# Mutations at the interface of a nanobody with an AsnC family regulator

The site on this bacterial AsnC family transcriptional regulator posed a mixed chemical problem. A helix carrying both an acidic and a basic side chain ran into a loop and a partly hydrophobic strand, so a binder had to accommodate opposite charges, nonpolar surface and polar backbone within a small area.

Target sequence: MGLRAYLLIRIADDVSREQAEKALRQVEGMPEVDFADPVVGSYDLVVMVETAQNAGAVAEQICRLAWVKSLEILKITTSFERHRAPAA

Starting nanobody sequence: EVQLVESGGGLVQTGGSLRLSCTASGSISIFSGMGWYRQVPGTQYELVAGIDSGGSTTYEDSVKGRFTISRDNAKNTLYLQMNSLKPEDTGMYYCAGVRRANYTKSWGQGTQVTVSS

Modelled complex:
């Protein structure tokens, strides 16, 4: 089954601009990645992934990359469920 | 907080072997995956080898067939067996784990590996 998610990524503090450009190309080359965009704000990069596997497994794989400081996963859903509190 | 401490680095000649150890101060079950990283002089940091909670491993192309990552959960220790070492493998080697709760990495302080020609 195809699962979709946004990964909100913070790049490690010691990564140069040249290294960050290589990191973007690395992510864009991954088969699970639909797109990757550098951004300005609380995060440095937004990656859209689609996979038949668990999107959390893809997120862990990306987080292990040396230039990733941290990431947050936002799983895409077809419905709003505002009444439920998410698990922490 | 779980701390990671690397050991086993040193000076070795080309073709030699080293085994790196990374011991956690607590249970490594808090990590969804772990890895060994290096910064080789003149290059950026790179993931050398990774292992997930199910035991599945990955390796950088330049180390495949020479390096082996493994884990001993009872000892809370991650290993990197490095064989057929080359001068290009010289660098600072770091252990890290991806925390399953929030996708952040816990890092060790590193151990130096120097491979002489």
């Amino acid at each position: 089954m195809g699962l979709r998610a946004y990964l909100l990524i913070r790049i490690a503090d010691d990564v140069s601009r040249e290294q960050a450009e290589k990191a973007l190309r690395q992510v864009e080359g991954m088969p699970e990645v639909d797109f990757a965009d550098p951004v300005v704000g609380s995060y440095d990069l937004v990656v859209m992934v689609e996979t038949a596997q668990n999107a959390g497994a893809v997120a862990e794989q990306i987080c292990r990359l040396a230039w990733v400081k941290s990431l947050e996963i936002l799983k895409i859903t077809t419905s709003f469920e505002r009444h439920r509190a998410p698990a922490a | 907080e779980v701390q990671l401490v690397e050991s086993g680095g040193g000076l070795v000649q080309t073709g030699g072997s080293l085994r790196l150890s990374c011991t956690a101060s607590g249970s490594i079950s808090i990590f969804s995956g772990m890895g060994w990283y290096r910064q080789v002089p003149g290059t950026q940091y790179e993931l050398v080898a990774g292992i997930d909670s199910g035991g599945s491993t990955t390796y950088e192309d330049s180390v495949k067939g020479r390096f082996t990552i493994s884990r001993d959960n009872a000892k809370n220790t991650l290993y990197l067996q490095m064989n057929s070492l080359k001068p290009e493998d010289t660098g600072m080697y770091y252990c890290a784990g991806v925390r399953r709760a929030n996708y952040t990495k816990s890092w060790g302080q590193g151990t130096q590996v120097t491979v002489s020609s």

All structures and outcomes described here were computed, and none was measured in an experiment. Residues are numbered sequentially along each chain, not by an antibody scheme.

In the starting model, the binder's Ser32, Val98 and Tyr103 lay against the target helix around Glu60, and its Lys105 hydrogen-bonded to the target backbone. Framework Tyr37 contacted target Arg64 and Ala66. Each trial was compared with the reference, the best design up to that point.

1. Gly33Trp, in CDR1, was predicted to bind better. Glycine had only grazed target Glu60 and Arg64, whereas tryptophan rested against Arg64, plausibly because a broad indole ring suits arginine's flat, charged group. Binder Ser32 and Gln39 also gained hydrogen bonds to target Glu60 and Asp14, respectively, while binder Val98 and Tyr103 lost some contacts. This design became the reference.

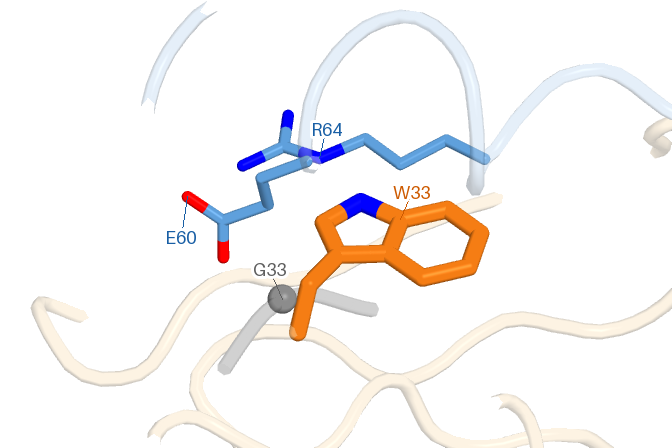
Gly33Trp beside target Glu60 and Arg64, with the old residue in gray, the new one in orange and target residues in blue. These views use one predicted model apiece and draw its polar contacts as dashes; the discussion ignores those that don't recur across predictions.

2. Asp52Ser in CDR2, together with Tyr103Trp in CDR3, reduced predicted binding. Serine lost the aspartate's marginal contact with target Arg64. Tryptophan kept the tyrosine's contacts with target Gly56, Ala59 and Ile73 and added Glu60. Either a lost charge attraction or an awkwardly large ring could have been responsible, and neither mutation was kept.

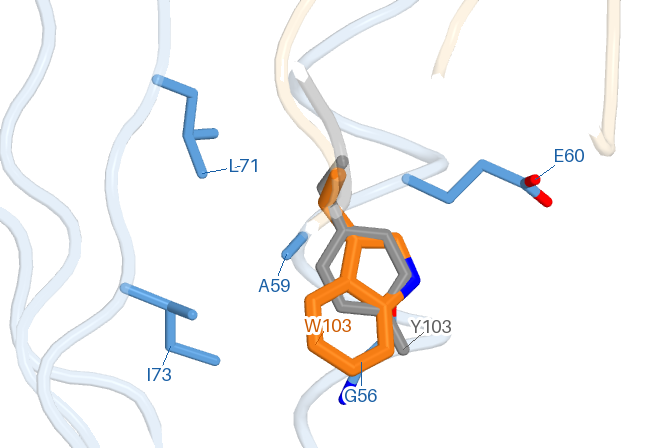
Tyr103Trp with target Gly56, Ala59, Glu60, Leu71 and Ile73.

3. With Arg99Asn and Lys105Pro, both in CDR3, the modelled interface deteriorated sharply. The binder could no longer be placed reliably. Arg99 had made no consistent contact, but Lys105 had hydrogen-bonded to the backbone of target Cys63, Leu65 and Val68. Proline cannot donate such bonds, which made it the likelier cause, although the pair was not separated.

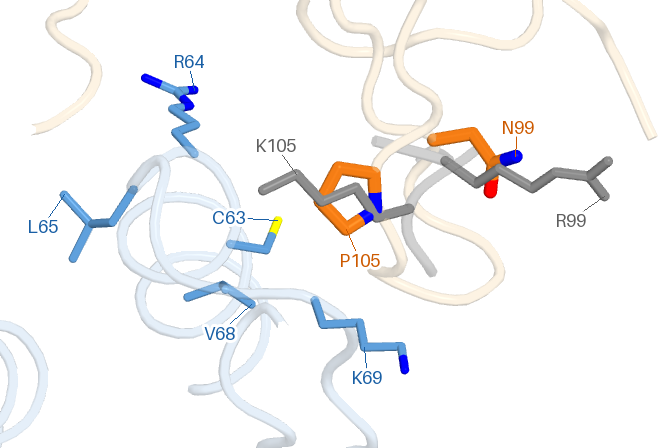
Lys105Pro and Arg99Asn with target Cys63, Arg64, Leu65, Val68 and Lys69.

4. Gly54Ser, in CDR2, was predicted to be neutral. Neither residue made lasting contact with the target, consistent with a position outside the interface. The reference kept its glycine.

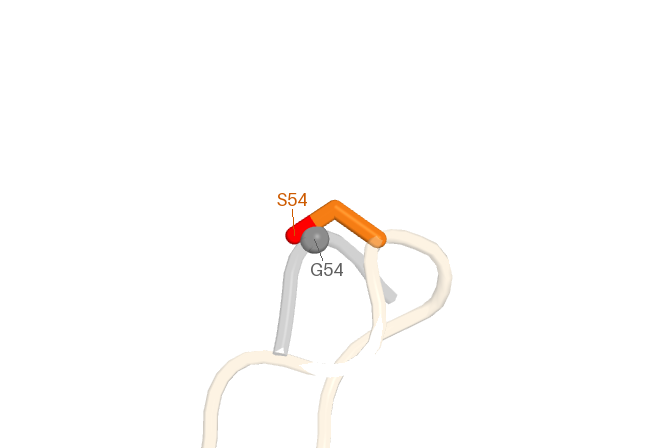
Gly54Ser, with no target residue near enough to be drawn.

5. Trp33Asp made the modelled interaction much weaker. The ring that had covered target Arg64 was gone, and the model found no dependable binding arrangement. Although aspartate can pair with arginine, a short carboxylate apparently could not replace the aromatic surface, and nearby target Glu60 may have repelled it.

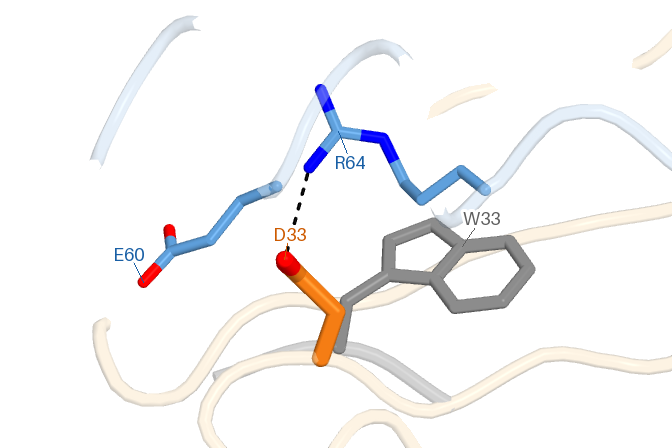
Trp33Asp beside target Glu60 and Arg64.

6. Ser32Lys, in CDR1, was predicted to be deleterious. The serine's hydrogen bond to target Glu60 gave way to a salt bridge and side-chain packing, and binder Tyr45 gained a hydrogen bond to target Asp14. These contacts did not explain the loss. Desolvating and immobilizing a flexible lysine may have cost more than the ion pair returned.

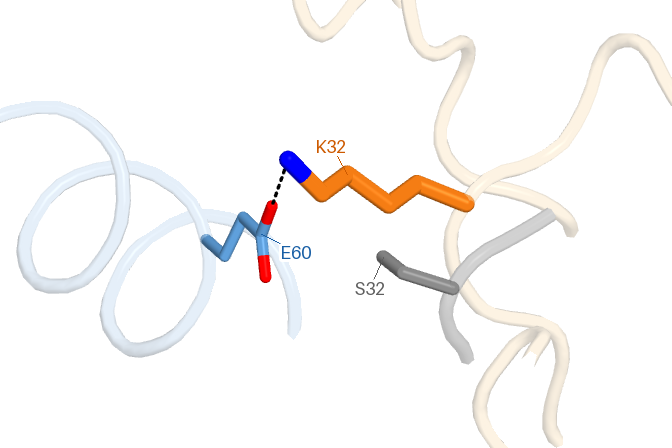
Ser32Lys next to target Glu60.

7. Ser32Thr left predicted binding unchanged. Threonine preserved the hydrogen bond to target Glu60 and also leaned against that residue. A small hydroxyl side chain seemed sufficient, and Ser32 stayed in the reference.

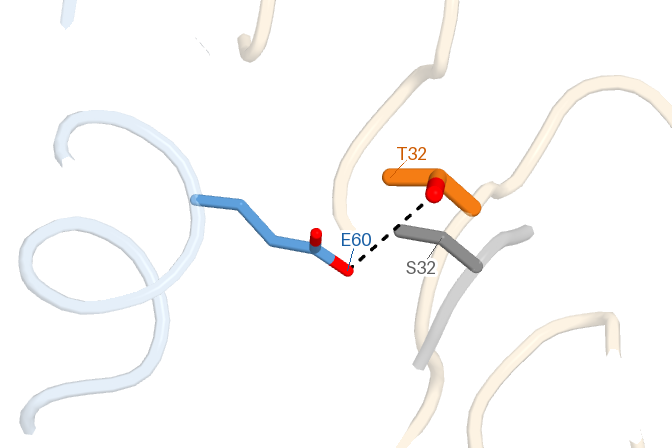
Ser32Thr next to target Glu60.

8. Trp33Glu was predicted to bind far worse. As with aspartate, the tryptophan contact with target Arg64 was removed and the binder's placement became uncertain. The longer acid fared no better, suggesting that reach had not been the problem.

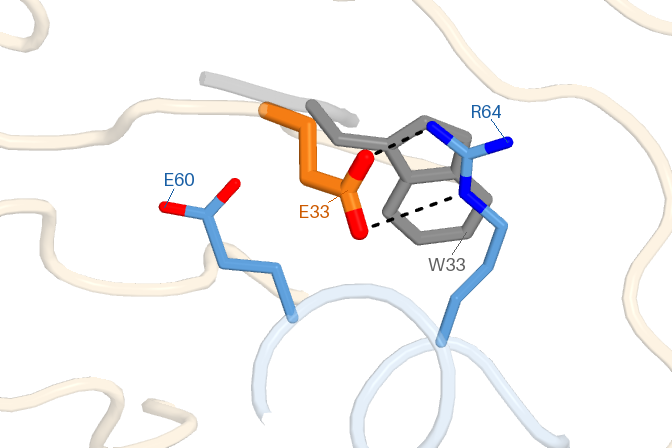
Trp33Glu beside target Glu60 and Arg64.

9. When Val98His and Tyr103Leu were combined in CDR3, the modelled interaction got weaker. Valine had touched target Cys63, while histidine also reached Glu60 and hydrogen-bonded to Arg64. Leucine retained target Ala59 but exchanged Gly56 and Ile73 for Glu60, Cys63 and Leu71. Elsewhere, hydrogen bonds were lost from binder Ser32 to target Glu60 and from binder Trp107 to the backbone of target Lys69. Those losses may have outweighed the gains, but could not be assigned to either mutation.

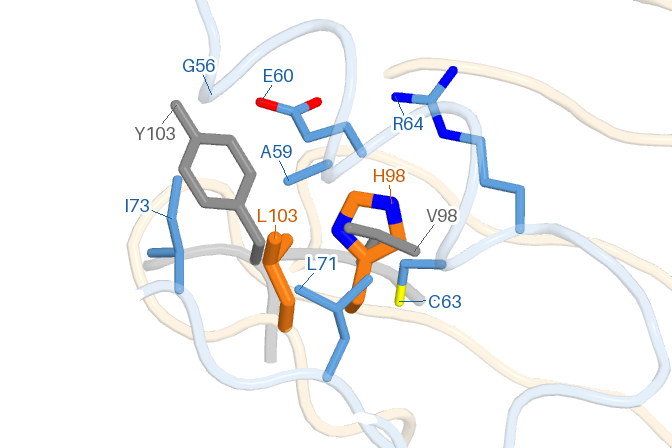
Val98His and Tyr103Leu with target residues including Ala59, Glu60, Cys63, Arg64 and Leu71.

10. Tyr103Ser reduced predicted binding. Serine hydrogen-bonded to the backbone of target Gly56 and still touched Ala59, but no longer reached Ile73. The new polar bond apparently did not compensate for covering less nonpolar surface.

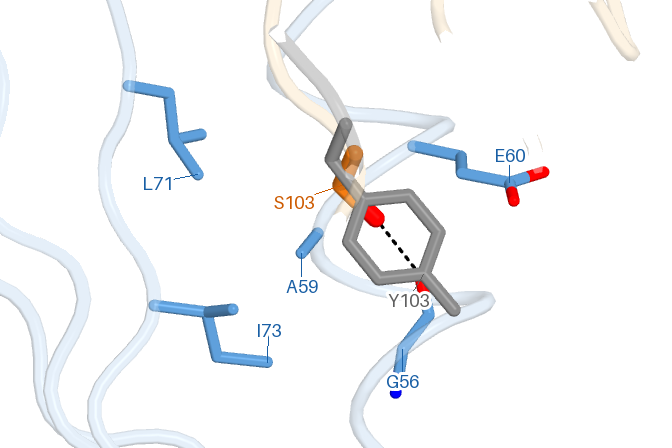
Tyr103Ser with target Gly56, Ala59, Glu60, Leu71 and Ile73.

11. With Gly54Ser and Val98Ile, the modelled interface improved. Ser54 again stayed clear of the target, while isoleucine extended the valine's contact with target Cys63 to Glu60 and Arg64. Because Gly54Ser alone had been neutral, the gain probably came from isoleucine's extra carbon filling space against the helix. Both mutations entered the reference, joining Trp33.

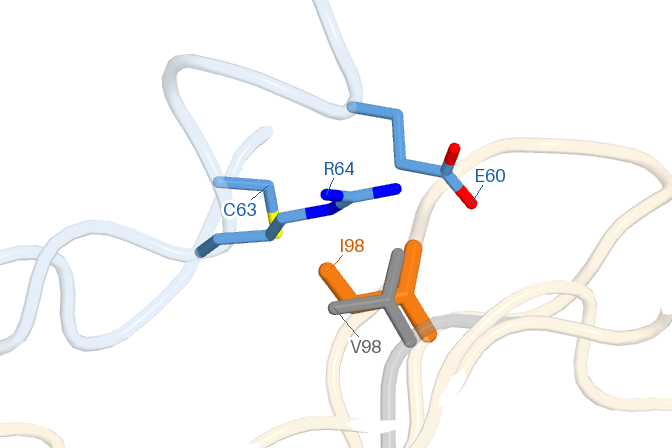
Val98Ile with target Glu60, Cys63 and Arg64.

12. Predicted binding was unchanged by Thr58Ser, in CDR2. Neither side chain engaged the target consistently, and a new contact between binder Tyr45 and target Asp14 brought no evident benefit. The mutation was not carried forward.

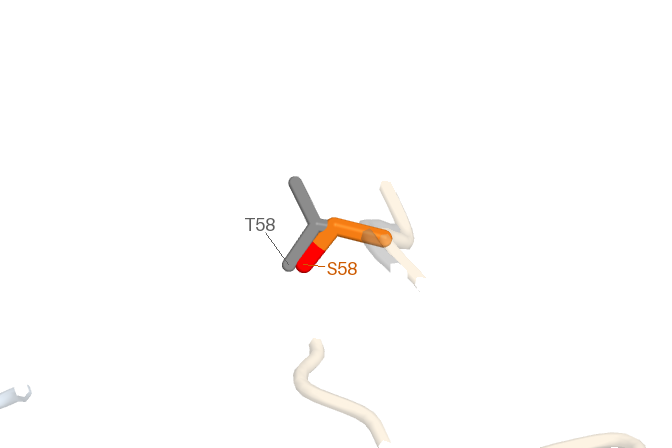
Thr58Ser, with no target residue within drawing range.

13. The CDR3 pair Thr104Arg and Lys105Pro was predicted to be strongly deleterious. Threonine had only brushed target Leu71, and arginine lay against Ser70 instead. Proline still touched target Cys63, but the hydrogen bonds to the backbone of Cys63, Leu65 and Val68 disappeared, and the binder shifted on the target. This again pointed to the lysine, without excluding an effect of Arg104.

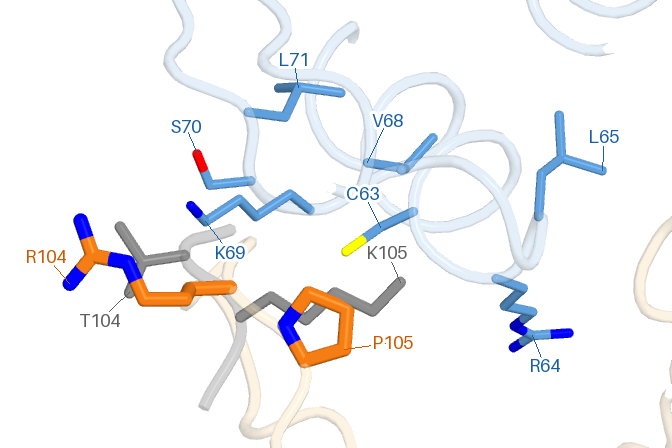
Thr104Arg and Lys105Pro with target residues including Cys63, Leu65, Val68, Ser70 and Leu71.

14. Ser32Arg with Tyr103Ala greatly reduced predicted binding. Arginine replaced the hydrogen bond to target Glu60 with a salt bridge. Alanine gave up the packing against target Gly56, Ala59 and Ile73 and made only glancing contacts. The binder moved, and its Tyr45, Ile98 and Lys105 lost some packing. Both mutations may have contributed, since a long cation at 32 and a small residue at 103 had each been unfavorable alone.

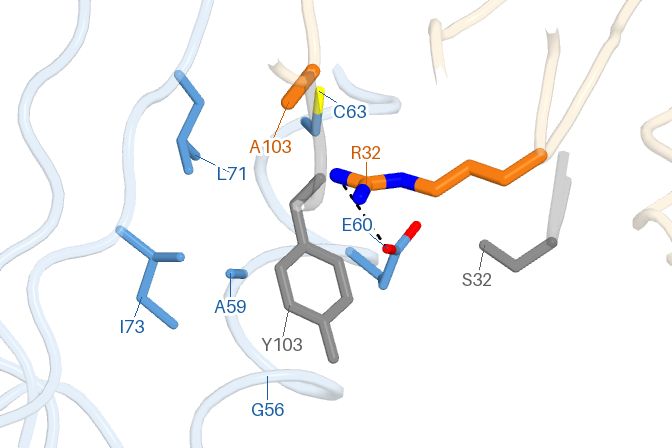
Ser32Arg and Tyr103Ala with target residues including Gly56, Ala59, Glu60 and Ile73.

15. Tyr103Ile made the modelled interaction stronger. Tyrosine had lain over target Gly56, Ala59 and Ile73, whereas isoleucine settled against Ala59, Glu60, Cys63 and Leu71. A compact, branched hydrocarbon seemed to fit better where helix and strand meet. Leucine had reached the same residues in trial 9, so that loss may have reflected His98 or leucine's different shape. Ile103 was adopted into the reference.

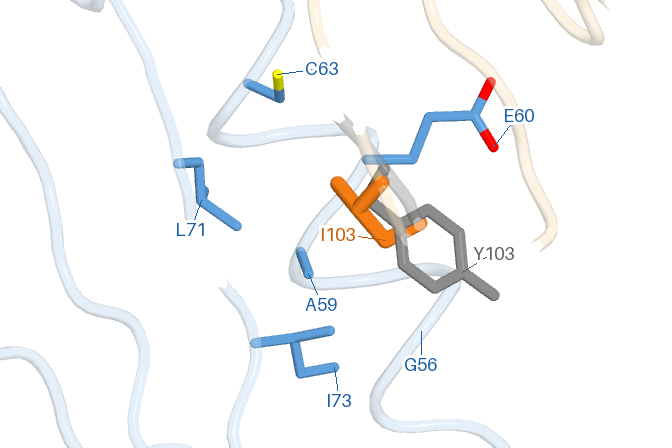
Tyr103Ile with target Gly56, Ala59, Glu60, Cys63, Leu71 and Ile73.

16. The design carrying Ile103Ala and Lys105Trp was predicted to bind much worse. No reliable complex emerged. Alanine was presumably too short to span target Ala59 and Leu71, and tryptophan was unlikely to reproduce the lysine's hydrogen bonds to the target backbone. Their separate contributions remained unknown.

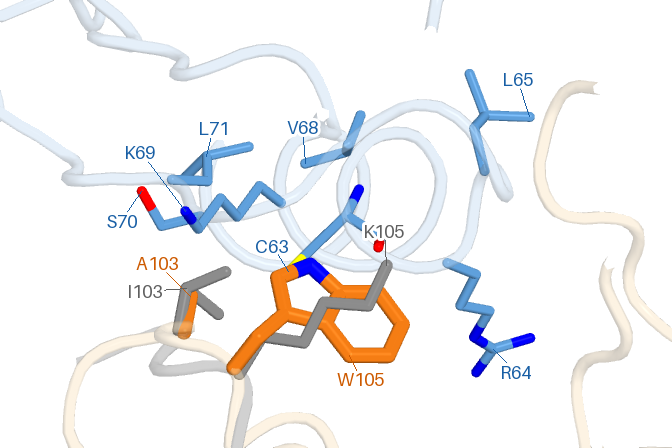
Ile103Ala and Lys105Trp laid onto the earlier design's pose, with target residues including Cys63, Leu65, Val68 and Leu71.

17. Ile98Val, a reversion, weakened the modelled interaction. Valine kept contact with target Cys63 but lost Glu60 and Arg64. This single change isolated the benefit of isoleucine inferred in trial 11, and Ile98 was retained.

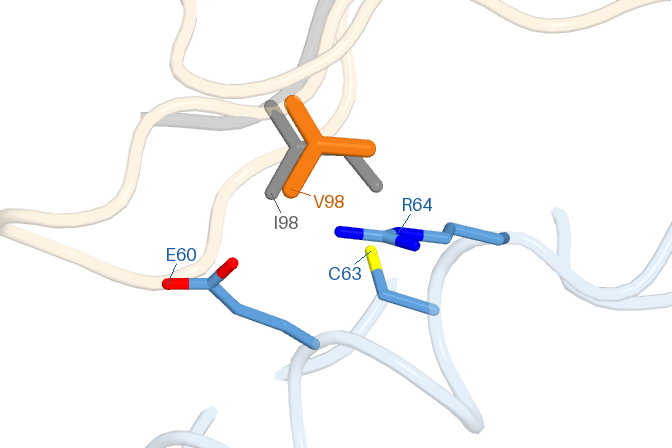
Ile98Val with target Glu60, Cys63 and Arg64.

The best design was that of trial 15, which carried Gly33Trp, Gly54Ser, Val98Ile and Tyr103Ile. It was predicted to bind far better than the starting nanobody, and its interface was modelled with confidence.

Final nanobody sequence: EVQLVESGGGLVQTGGSLRLSCTASGSISIFSWMGWYRQVPGTQYELVAGIDSSGSTTYEDSVKGRFTISRDNAKNTLYLQMNSLKPEDTGMYYCAGIRRANITKSWGQGTQVTVSS

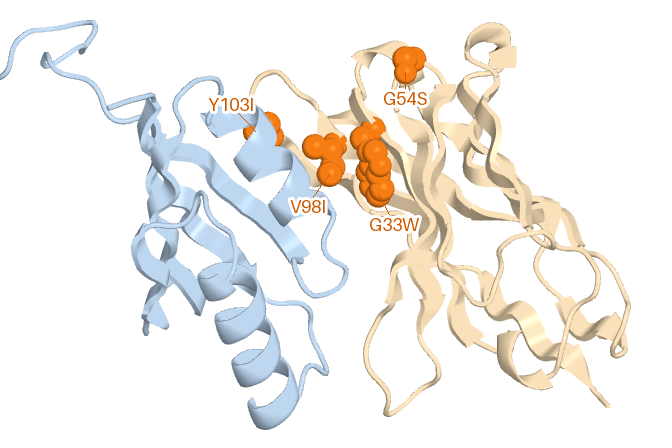
The final complex, with the target in pale blue, the binder in pale orange and side chains that differ from the start as orange spheres.

Overall, the predictions favored covering this target's charged helix with well-fitted nonpolar side chains over adding complementary charges. They favored tryptophan at binder position 33 against target Arg64, isoleucine at 98 against Glu60, Cys63 and Arg64, and isoleucine at 103 between the helix and Leu71. For polar contacts, they favored serine or threonine at binder position 32, bonded to target Glu60, and lysine at 105, whose amine probably satisfied backbone carbonyls where the helix ends. Every design lacking that lysine was predicted to bind far worse, although it was never replaced alone. The binder's framework residues Tyr37, Gln44, Tyr45 and Trp107 completed the interface but were not varied, and serine at 54 or 58 made little difference. The changes to avoid, by these predictions, were acids at 33, long cations at 32, shortening Ile98, small residues at 103 and probably any loss of Lys105.